# Designing an antibody against a DUF35 domain protein

A tryptophan on a strand, close to proline-rich loops, marks this site on a DUF35 domain-containing protein from Pseudomonadota. The binder is an antibody Fv. Every structure and outcome here is computed, and none is measured.

Target sequence: MSSVQTEIPLDPNSRPHWEAATRGVLLVQRCTDCGTHRFPAAWQCAHCHGRNAEWVALSGLGRIESFCTFHKAYWPSVRDQLPYTVVQVMLDEGVRYMSSMAGNPGPQMQIGLRVRAWFDPVSPTLTLIRFAPADAPAPRS

Starting design: VH: EVQLQQSGTVLARPGASVKMSCEASGYNLNNSRLHWVKQRPGQGLEWIGAITIGKGFTSYIQKFKGKAKLTAVTSTTSVYMELSSLTNEDSAVYYCTLWNNFEQTAYWGQGTLVTVSA VL: EIVLTQSPVTLSVTPGDSVSLSCRASRDVSNVLHWFQQTSHESPRLLIKYAKTLVSGIPSRFSGSGSGTDFTLSINSVETEDFGMYFCQQSLEQPLTFGGGTKLEIK

Predicted structure:
Amino acid sequence: MSSVQTEIPLDPNSRPHWEAATRGVLLVQRCTDCGTHRFPAAWQCAHCHGRNAEWVALSGLGRIESFCTFHKAYWPSVRDQLPYTVVQVMLDEGVRYMSSMAGNPGPQMQIGLRVRAWFDPVSPTLTLIRFAPADAPAPRS
Amino acid sequence: EVQLQQSGTVLARPGASVKMSCEASGYNLNNSRLHWVKQRPGQGLEWIGAITIGKGFTSYIQKFKGKAKLTAVTSTTSVYMELSSLTNEDSAVYYCTLWNNFEQTAYWGQGTLVTVSA
Amino acid sequence: EIVLTQSPVTLSVTPGDSVSLSCRASRDVSNVLHWFQQTSHESPRLLIKYAKTLVSGIPSRFSGSGSGTDFTLSINSVETEDFGMYFCQQSLEQPLTFGGGTKLEIK
């Protein structure tokens, strides 16, 4: 059975985000009517209902809002990555991003942990944006 | 800190090939992209392509597809660029540069001078 | 591909002067625009990332502004070590492209 990560949802509206991730850029929509950032992409702003948006690069900094750590491989693709921590990150620009921690964050793992984006190229055309403690050395792959 | 050491000056004739190296020292380099950039005398910088360290994924500007070939050796921290079918237009300084996306920092090698003459 | 046009091509100043260097993009690059310095006989170094963010270790006399298609690098009170070439670079779209450069030289 493959150890490849589970299938990534390919939302055509979010294509710019995924293309920019291969270049190490965290790119999301920003409503030009109210300034609210959002991901995934949507043709209408949930805050002000405006239909005008631009793509902007974010800093990649944020804080853990919630997390769940898995000590068993409930998916074949994570068998070699245990323990695996799924996170909800509140990015500094005010958008929530669901992903995982890069590697094992250890005892630092807590709500409010300062994190930064870590770009994980899983194939020639797909890079995932994971997170690691901002004040620690870069994770190993 | 990260340092990039490039191979020495190359003197070549038209039609030849050259293979130059970029050795990265320093650590946590995996998943970083190492880029190659051309600079002709008195001119600006031109991006050639990039390779993902540890994984070997490559990308090239169209102009350099089939002209430049990027490779890496997983047992060392060395990246190579081979330029083929050299012409006088290939005479330039070639830089390797590493963008660390986590730290959002950039490191540059010292450059490799390639001179192509008859 | 996205073309970056820098102006002026050359800027002659006396140490202590304040200067602004321009970079104009042929298409909207959002804030994904970076500034590099290349002094004589050295490789480039990153000064400003994402249009406005000063890189750690770079003197605070450097600052960046702009978004979209018009960007400015400002140097407040030029020092003797600042003379050299300055390049902008975009990484929003492949291929990555650089501006032609501005030479900052002593008057």
């Amino acid at each position: 059975m493959s150890s490849v990560q589970t299938e990534i949802p390919l939302d055509p509206n979010s294509r710019p985000h995924w293309e920019a991730a291969t270049r190490g850029v965290l790119l999301v929509q920003r409503c030009t009517d109210c300034g609210t950032h959002r991901f995934p992409a949507a043709w209408q702003c949930a805050h002000c209902h405006g239909r005008n948006a631009e793509w902007v690069a974010l800093s990649g900094l944020g804080r853990i809002e919630s997390f769940c750590t898995f000590h068993k491989a409930y998916w074949p693709s994570v068998r070699d990555q245990l323990p695996y921590t799924v996170v909800q990150v509140m990015l500094d620009e005010g958008v929530r991003y669901m992903s995982s921690m890069a590697g094992n964050p250890g005892p630092q793992m807590q709500i409010g942990l300062r994190v930064r984006a870590w770009f994980d190229p899983v194939s020639p055309t797909l890079t995932l944006i994971r997170f690691a403690p901002a004040d620690a050395p870069a994770p190993r792959s | 800190e990260v340092q990039l050491q490039q191979s020495g000056t190359v003197l070549a004739r038209p039609g030849a090939s050259v293979k130059m190296s970029c050795e990265a020292s320093g650590y946590n380099l995996n998943n970083s992209r190492l880029h190659w950039v051309k600079q002709r005398p008195g001119q600006g910088l031109e991006w050639i392509g990039a390779i993902t360290i540890g994984k070997g994924f490559t990308s090239y500007i169209q102009k350099f597809k089939g002209k430049a070939k990027l490779t890496a050796v997983t047992s060392t921290t060395s990246v190579y660029m081979e330029l083929s079918s050299l012409t006088n237009e290939d005479s330039a300084v070639y830089y390797c540069t590493l963008w660390n996306n986590f730290e959002q920092t950039a490191y540059w090698g010292q450059g490799t001078l390639v001179t192509v003459s008859a | 591909e996205i073309v970056l046009t820098q102006s002026p091509v050359t800027l002659s100043v006396t140490p202590g002067d304040s200067v602004s260097l321009s970079c104009r993009a042929s298409r909207d690059v959002s804030n994904v625009l970076h500034w590099f310095q290349q002094t004589s006989h050295e490789s480039p170094r990153l000064l400003i990332k994402y249009a406005k963010t000063l890189v750690s270790g770079i003197p605070s006399r450097f600052s960046g502004s702009g978004s979209g298609t018009d960007f400015t690098l400002s140097i407040n009170s030029v020092e003797t070590e600042d003379f050299g070439m300055y390049f902008c670079q975009q990484s929003l779209e492949q291929p990555l492209t650089f501006g032609g450069g501005t030479k900052l030289e002593i008057k």

Numbering is sequential along each chain. Antibody residues are labelled heavy or light, and unlabelled residues belong to the target. Each variant is built on and compared with the reference, the best design so far.

1. What does heavy F102P do in CDR-H3? Result: computed binding goes down sharply. Heavy Phe102 lies against Arg116, Ala117, Trp118, Ala132, Ala138 and Pro139, and its backbone hydrogen-bonds to Arg116. Proline only grazes the target, and heavy Asn101 also loses Gly24 and Phe119. With no aromatic ring or backbone NH, proline probably cannot replace either the packing or the bond.

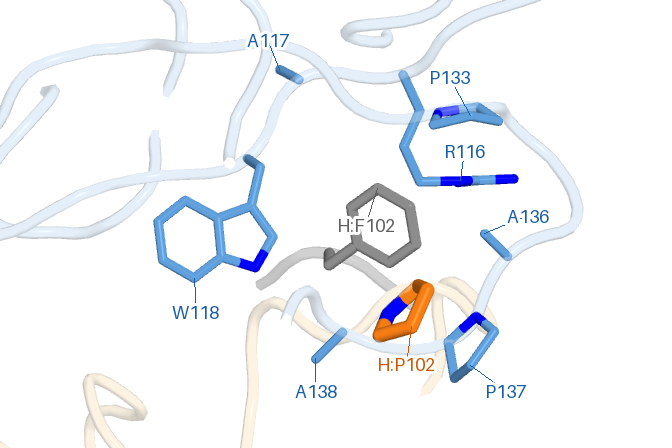
Heavy F102P near Arg116 and Trp118, with the old side chain in gray, the new one in orange and target residues in blue. Here and below, any dashes link polar atoms that lie close in one sampled model; a bond that most other predictions lack is treated as absent in the text.

2. How do heavy N30F, heavy F102E and light E93W fare together? Result: they are predicted to be very damaging. Heavy Glu102 forms a salt bridge with Arg116 but gives up the ring's broad packing, and the antibody shifts position. Heavy Phe30 gains contact with Arg140, while light Trp93 merely brushes Glu19. The missing ring is a plausible cause, though it is not isolated here.

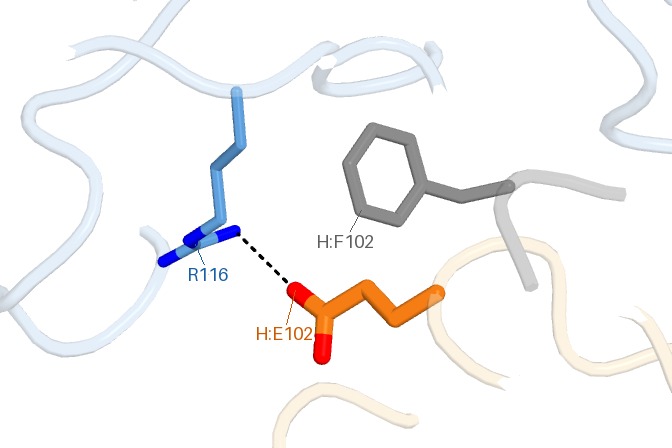
Heavy F102E beside Arg116, with the old binder laid onto the new pose.

3. What happens with light L92Y in CDR-L3? Result: computed binding holds steady, so the reference stays. Like leucine, tyrosine rests against Leu27 and hydrogen-bonds to Arg23 through its backbone. The ring appears to add nothing useful.

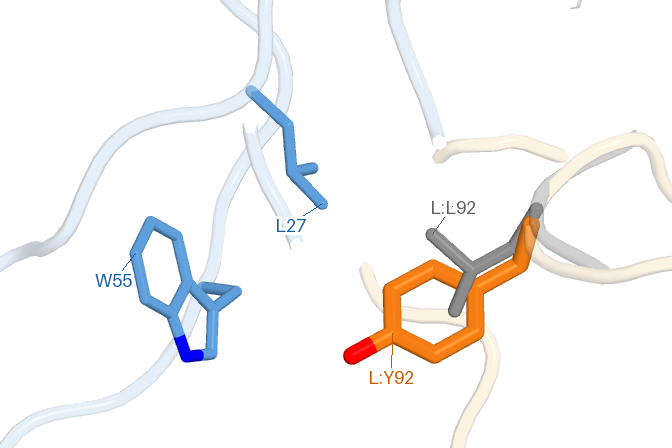
Light L92Y beside Leu27 and Trp55.

4. Does heavy N31Y suit CDR-H1? Result: it is predicted to be tolerated, without a gain, and is not kept. Tyrosine preserves contact with Trp118 and Pro121 and reaches Ser141, but drops asparagine's hydrogen bond to Asp120. Heavy Asn30 gains a bond to Ser141, while heavy Lys55 loses its bonds to Asp120 and Pro121. These changes may roughly cancel.

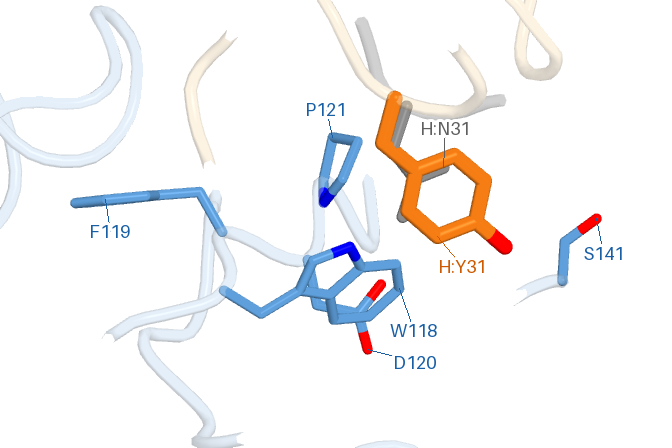
Heavy N31Y among Trp118, Asp120, Pro121 and Ser141.

5. What about light N31Y, L92W and E93Q? Result: computed binding goes far down. In the reference, light Asn31 hydrogen-bonds to the Ala57 backbone, light Leu92 meets Leu27, and light Glu93 skims Arg23. The variant cannot be placed reliably on the target, so its contacts offer no explanation.

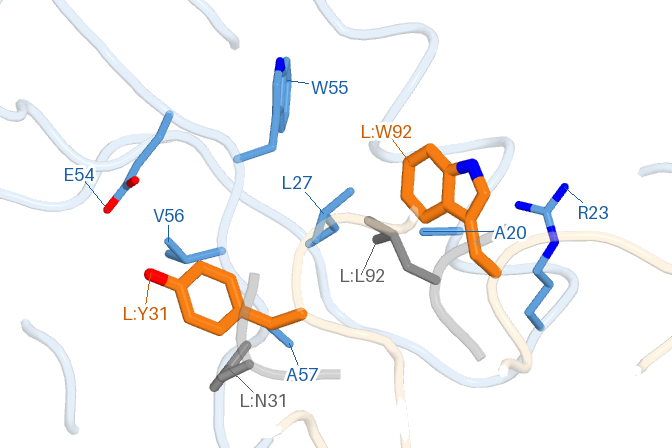
Light L92W and N31Y with Arg23, Leu27, Trp55 and Ala57.

6. How does CDR-H2 respond to heavy F57V? Result: the mutation is predicted to be severely damaging. Phenylalanine spans Pro121, Val122, Ser123 and Pro124, whereas valine reaches only Pro124. Heavy Thr52 also loses Pro121, heavy Asn31 loses Trp118, and heavy Lys55 loses its Asp120 salt bridge. Aromatic faces pack well against prolines, and a short hydrophobic side chain seems unable to cover this stretch.

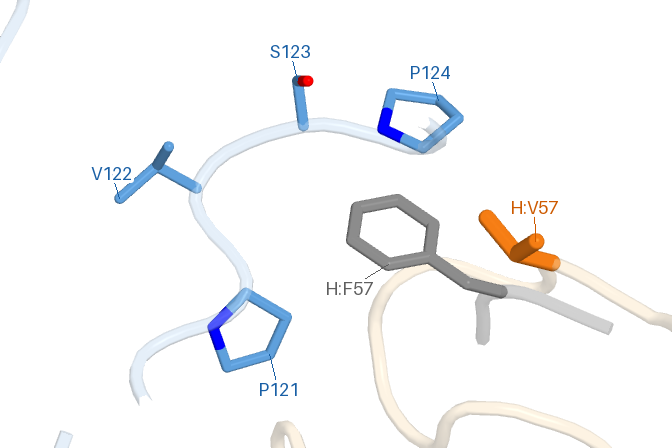
Heavy F57V along Pro121, Val122, Ser123 and Pro124.

7. What follows when heavy E103Q removes a charge from CDR-H3? Result: computed binding is essentially unchanged, and glutamate stays. Both side chains make only glancing contact with Arg116, which suggests that this charge contributes little.

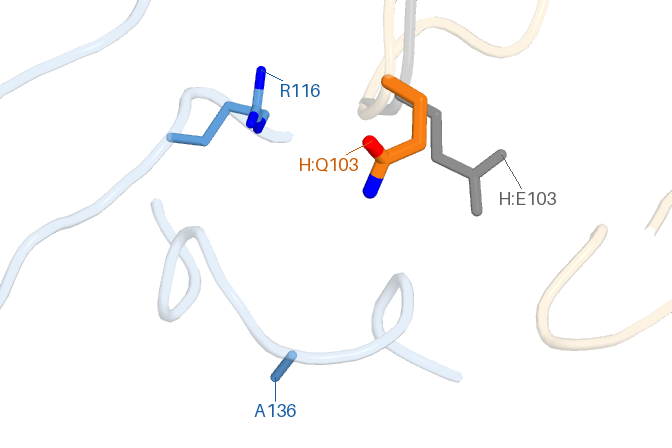
Heavy E103Q near Arg116 and Ala136.

8. What does heavy F102W bring? Result: computed binding goes up, and this variant becomes the reference. Tryptophan retains phenylalanine's packing and backbone bond to Arg116, and extends to Ala134. Nearby, heavy Gln104 gains a hydrogen bond to the Gly24 backbone as heavy Asn101 loses touch with that residue. The larger ring probably covers the patch around Trp118 more fully, which fits the losses with proline and glutamate.

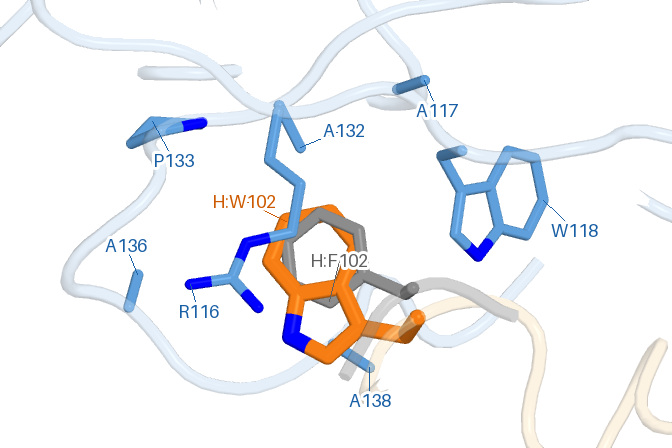
Heavy F102W against Arg116, Trp118, Ala132 and Ala138.

9. How do heavy K55F, light S30K and light N31G combine? Result: they are predicted to be highly damaging. In the reference, heavy Lys55 pairs with Asp120, while light Ser30 and light Asn31 hydrogen-bond to the backbones of Trp55 and Ala57. Replacing these polar groups together may be costly, but no dependable model of the complex emerges to show why.

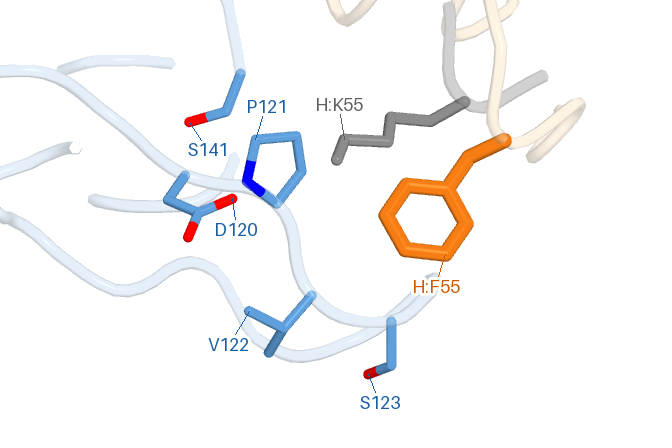
Heavy K55F near Asp120 and Pro121, with the variant laid onto the earlier design's pose.

10. What comes of heavy N28E with light S91G and L92I? Result: computed binding stays about level, and none is carried forward. Heavy position 28 trades contact with Ala138 for a salt bridge to Arg140, while the heavy Lys55 bridge to Asp120 disappears. Both light positions keep their backbone bonds to Arg23, and isoleucine meets Leu27 as leucine does.

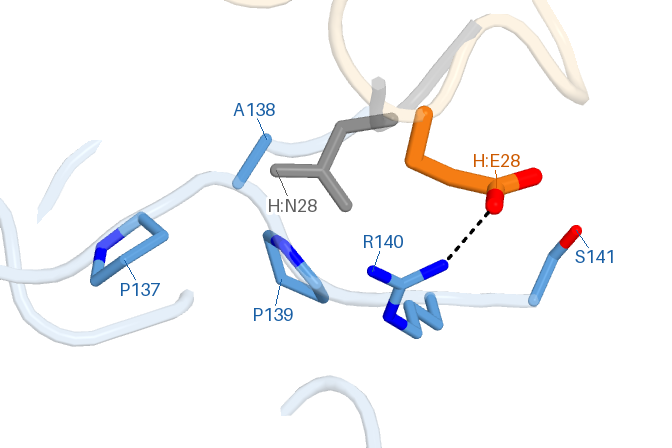
Heavy N28E near Ala138, Pro139 and Arg140.

11. What if heavy N101G removes a side chain from CDR-H3? Result: it is predicted to be tolerated, leaving the reference as it is. Glycine largely gives up asparagine's contact with Phe119, and light Val32 loses Val25. In possible compensation, heavy Trp99 gains a hydrogen bond to the Gly24 backbone.

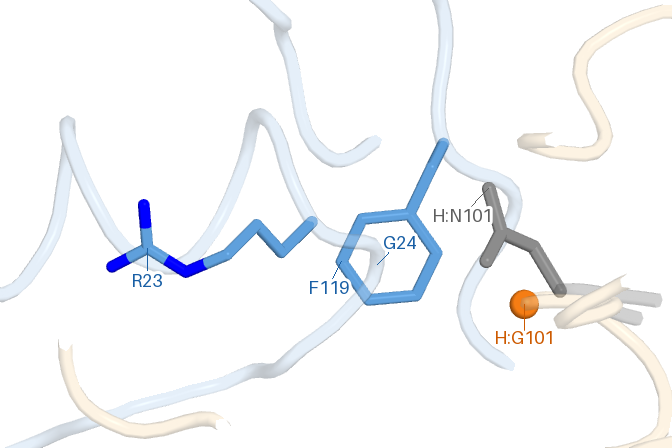
Heavy N101G beside Arg23, Gly24 and Phe119.

12. Where do heavy K55L, heavy N101F and light Y50F lead? Result: computed binding goes down steeply. Heavy Leu55 still touches Pro121 but cannot pair with Asp120. Heavy Phe101 adds Arg23 and Gly24 to the Phe119 contact, and light Phe50 adds Val25 to Ala57. Heavy Phe57, however, comes away from Pro121. The added bulk may disturb existing packing, but no single mutation can be blamed.

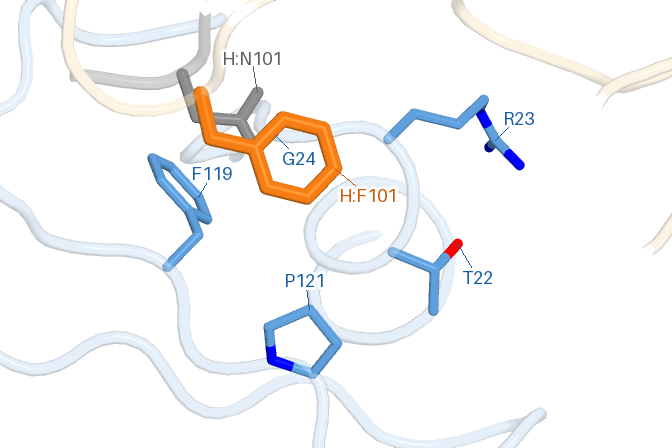
Heavy N101F among Arg23, Gly24, Phe119 and Pro121.

13. How does heavy N101G behave alongside light S91I and Q94E? Result: the combination is predicted to be advantageous and becomes the reference. Light Ile91 keeps the backbone bond to Arg23 and adds hydrophobic contact with Val25. Light Glu94 forms a salt bridge with Arg23, which glutamine only brushes. Heavy Trp99 settles against Gly24 and bonds to its backbone, although heavy Asn28 loses Ala138 and heavy Lys55 loses Asp120. Since heavy N101G alone is neutral, the gain probably needs one or both light mutations.

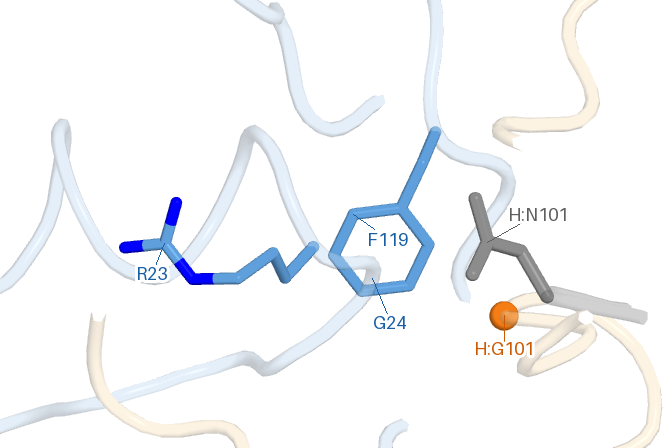
Heavy N101G with Arg23, Gly24 and Phe119.

14. What is the effect of heavy N30T, heavy G101R and light V32I? Result: computed binding goes down a long way. Heavy Thr30 reaches Ser141, and heavy Arg101 contacts Phe119 and bonds to the Thr22 backbone. But light Ile32 meets Leu27 instead of Val25, light Ile91 also loses Val25, and heavy Trp99 parts from Gly24. The larger side chains may spoil the close fit around this target loop.

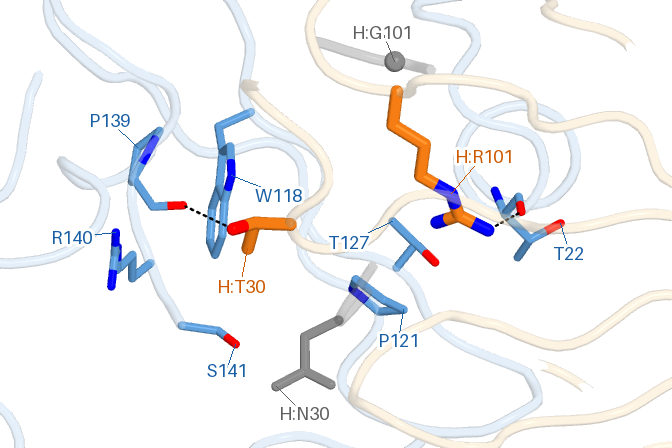
Heavy G101R and N30T with Thr22, Trp118, Pro121 and Ser141.

15. What happens with heavy W102F plus light L92F and E94K? Result: the set is predicted to be strongly damaging and is not kept. Heavy Phe102 still meets Arg116, Trp118 and Ala132, but loses the wider packing and the backbone bond. Light Phe92 gains Leu27, while light Lys94 replaces the Arg23 salt bridge with a like charge. Phenylalanine makes fuller contacts in the starting design, so the smaller ring is probably only part of the explanation.

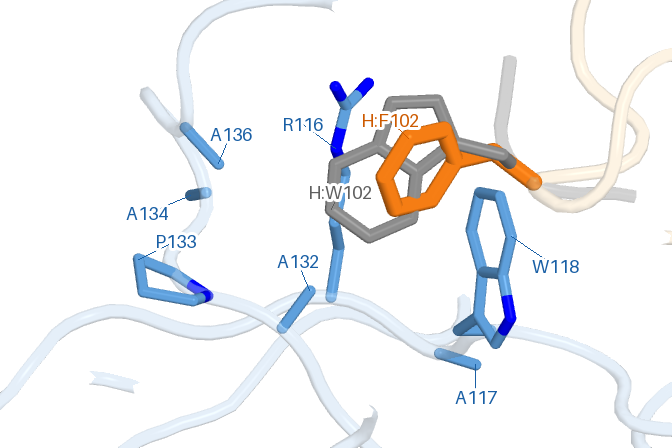
Heavy W102F beside Arg116, Trp118 and Ala132.

The best design is variant 13, which carries heavy N101G and F102W with light S91I and Q94E. Its computed binding is far above that of the starting design, and its interface is modelled with confidence.

Final design: VH: EVQLQQSGTVLARPGASVKMSCEASGYNLNNSRLHWVKQRPGQGLEWIGAITIGKGFTSYIQKFKGKAKLTAVTSTTSVYMELSSLTNEDSAVYYCTLWNGWEQTAYWGQGTLVTVSA VL: EIVLTQSPVTLSVTPGDSVSLSCRASRDVSNVLHWFQQTSHESPRLLIKYAKTLVSGIPSRFSGSGSGTDFTLSINSVETEDFGMYFCQQILEEPLTFGGGTKLEIK

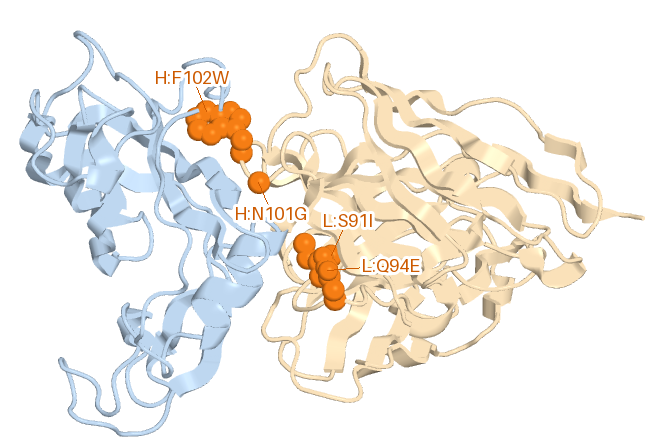
The whole final complex, with the target in pale blue, the binder in pale orange and side chains that differ from the start as orange spheres.

So what does this target want? The predictions favor large aromatics at two positions: tryptophan at heavy 102 against the Trp118 patch, and phenylalanine at heavy 57 along Pro121 to Pro124. Around Arg23, Gly24 and Val25, they favor a combination of small heavy Gly101, hydrophobic light Ile91 and acidic light Glu94. They also support keeping polar light Ser30 and light Asn31 for their bonds to the target backbone, though these are changed only alongside other mutations.

Heavy 31, heavy 103 and light 92 allow some variation, and the Asp120 salt bridge appears dispensable. The clearest things to avoid are losing the ring at heavy 57 or heavy 102. With less certainty, the predictions also argue against bulk at heavy 101 and a positive charge at light 94.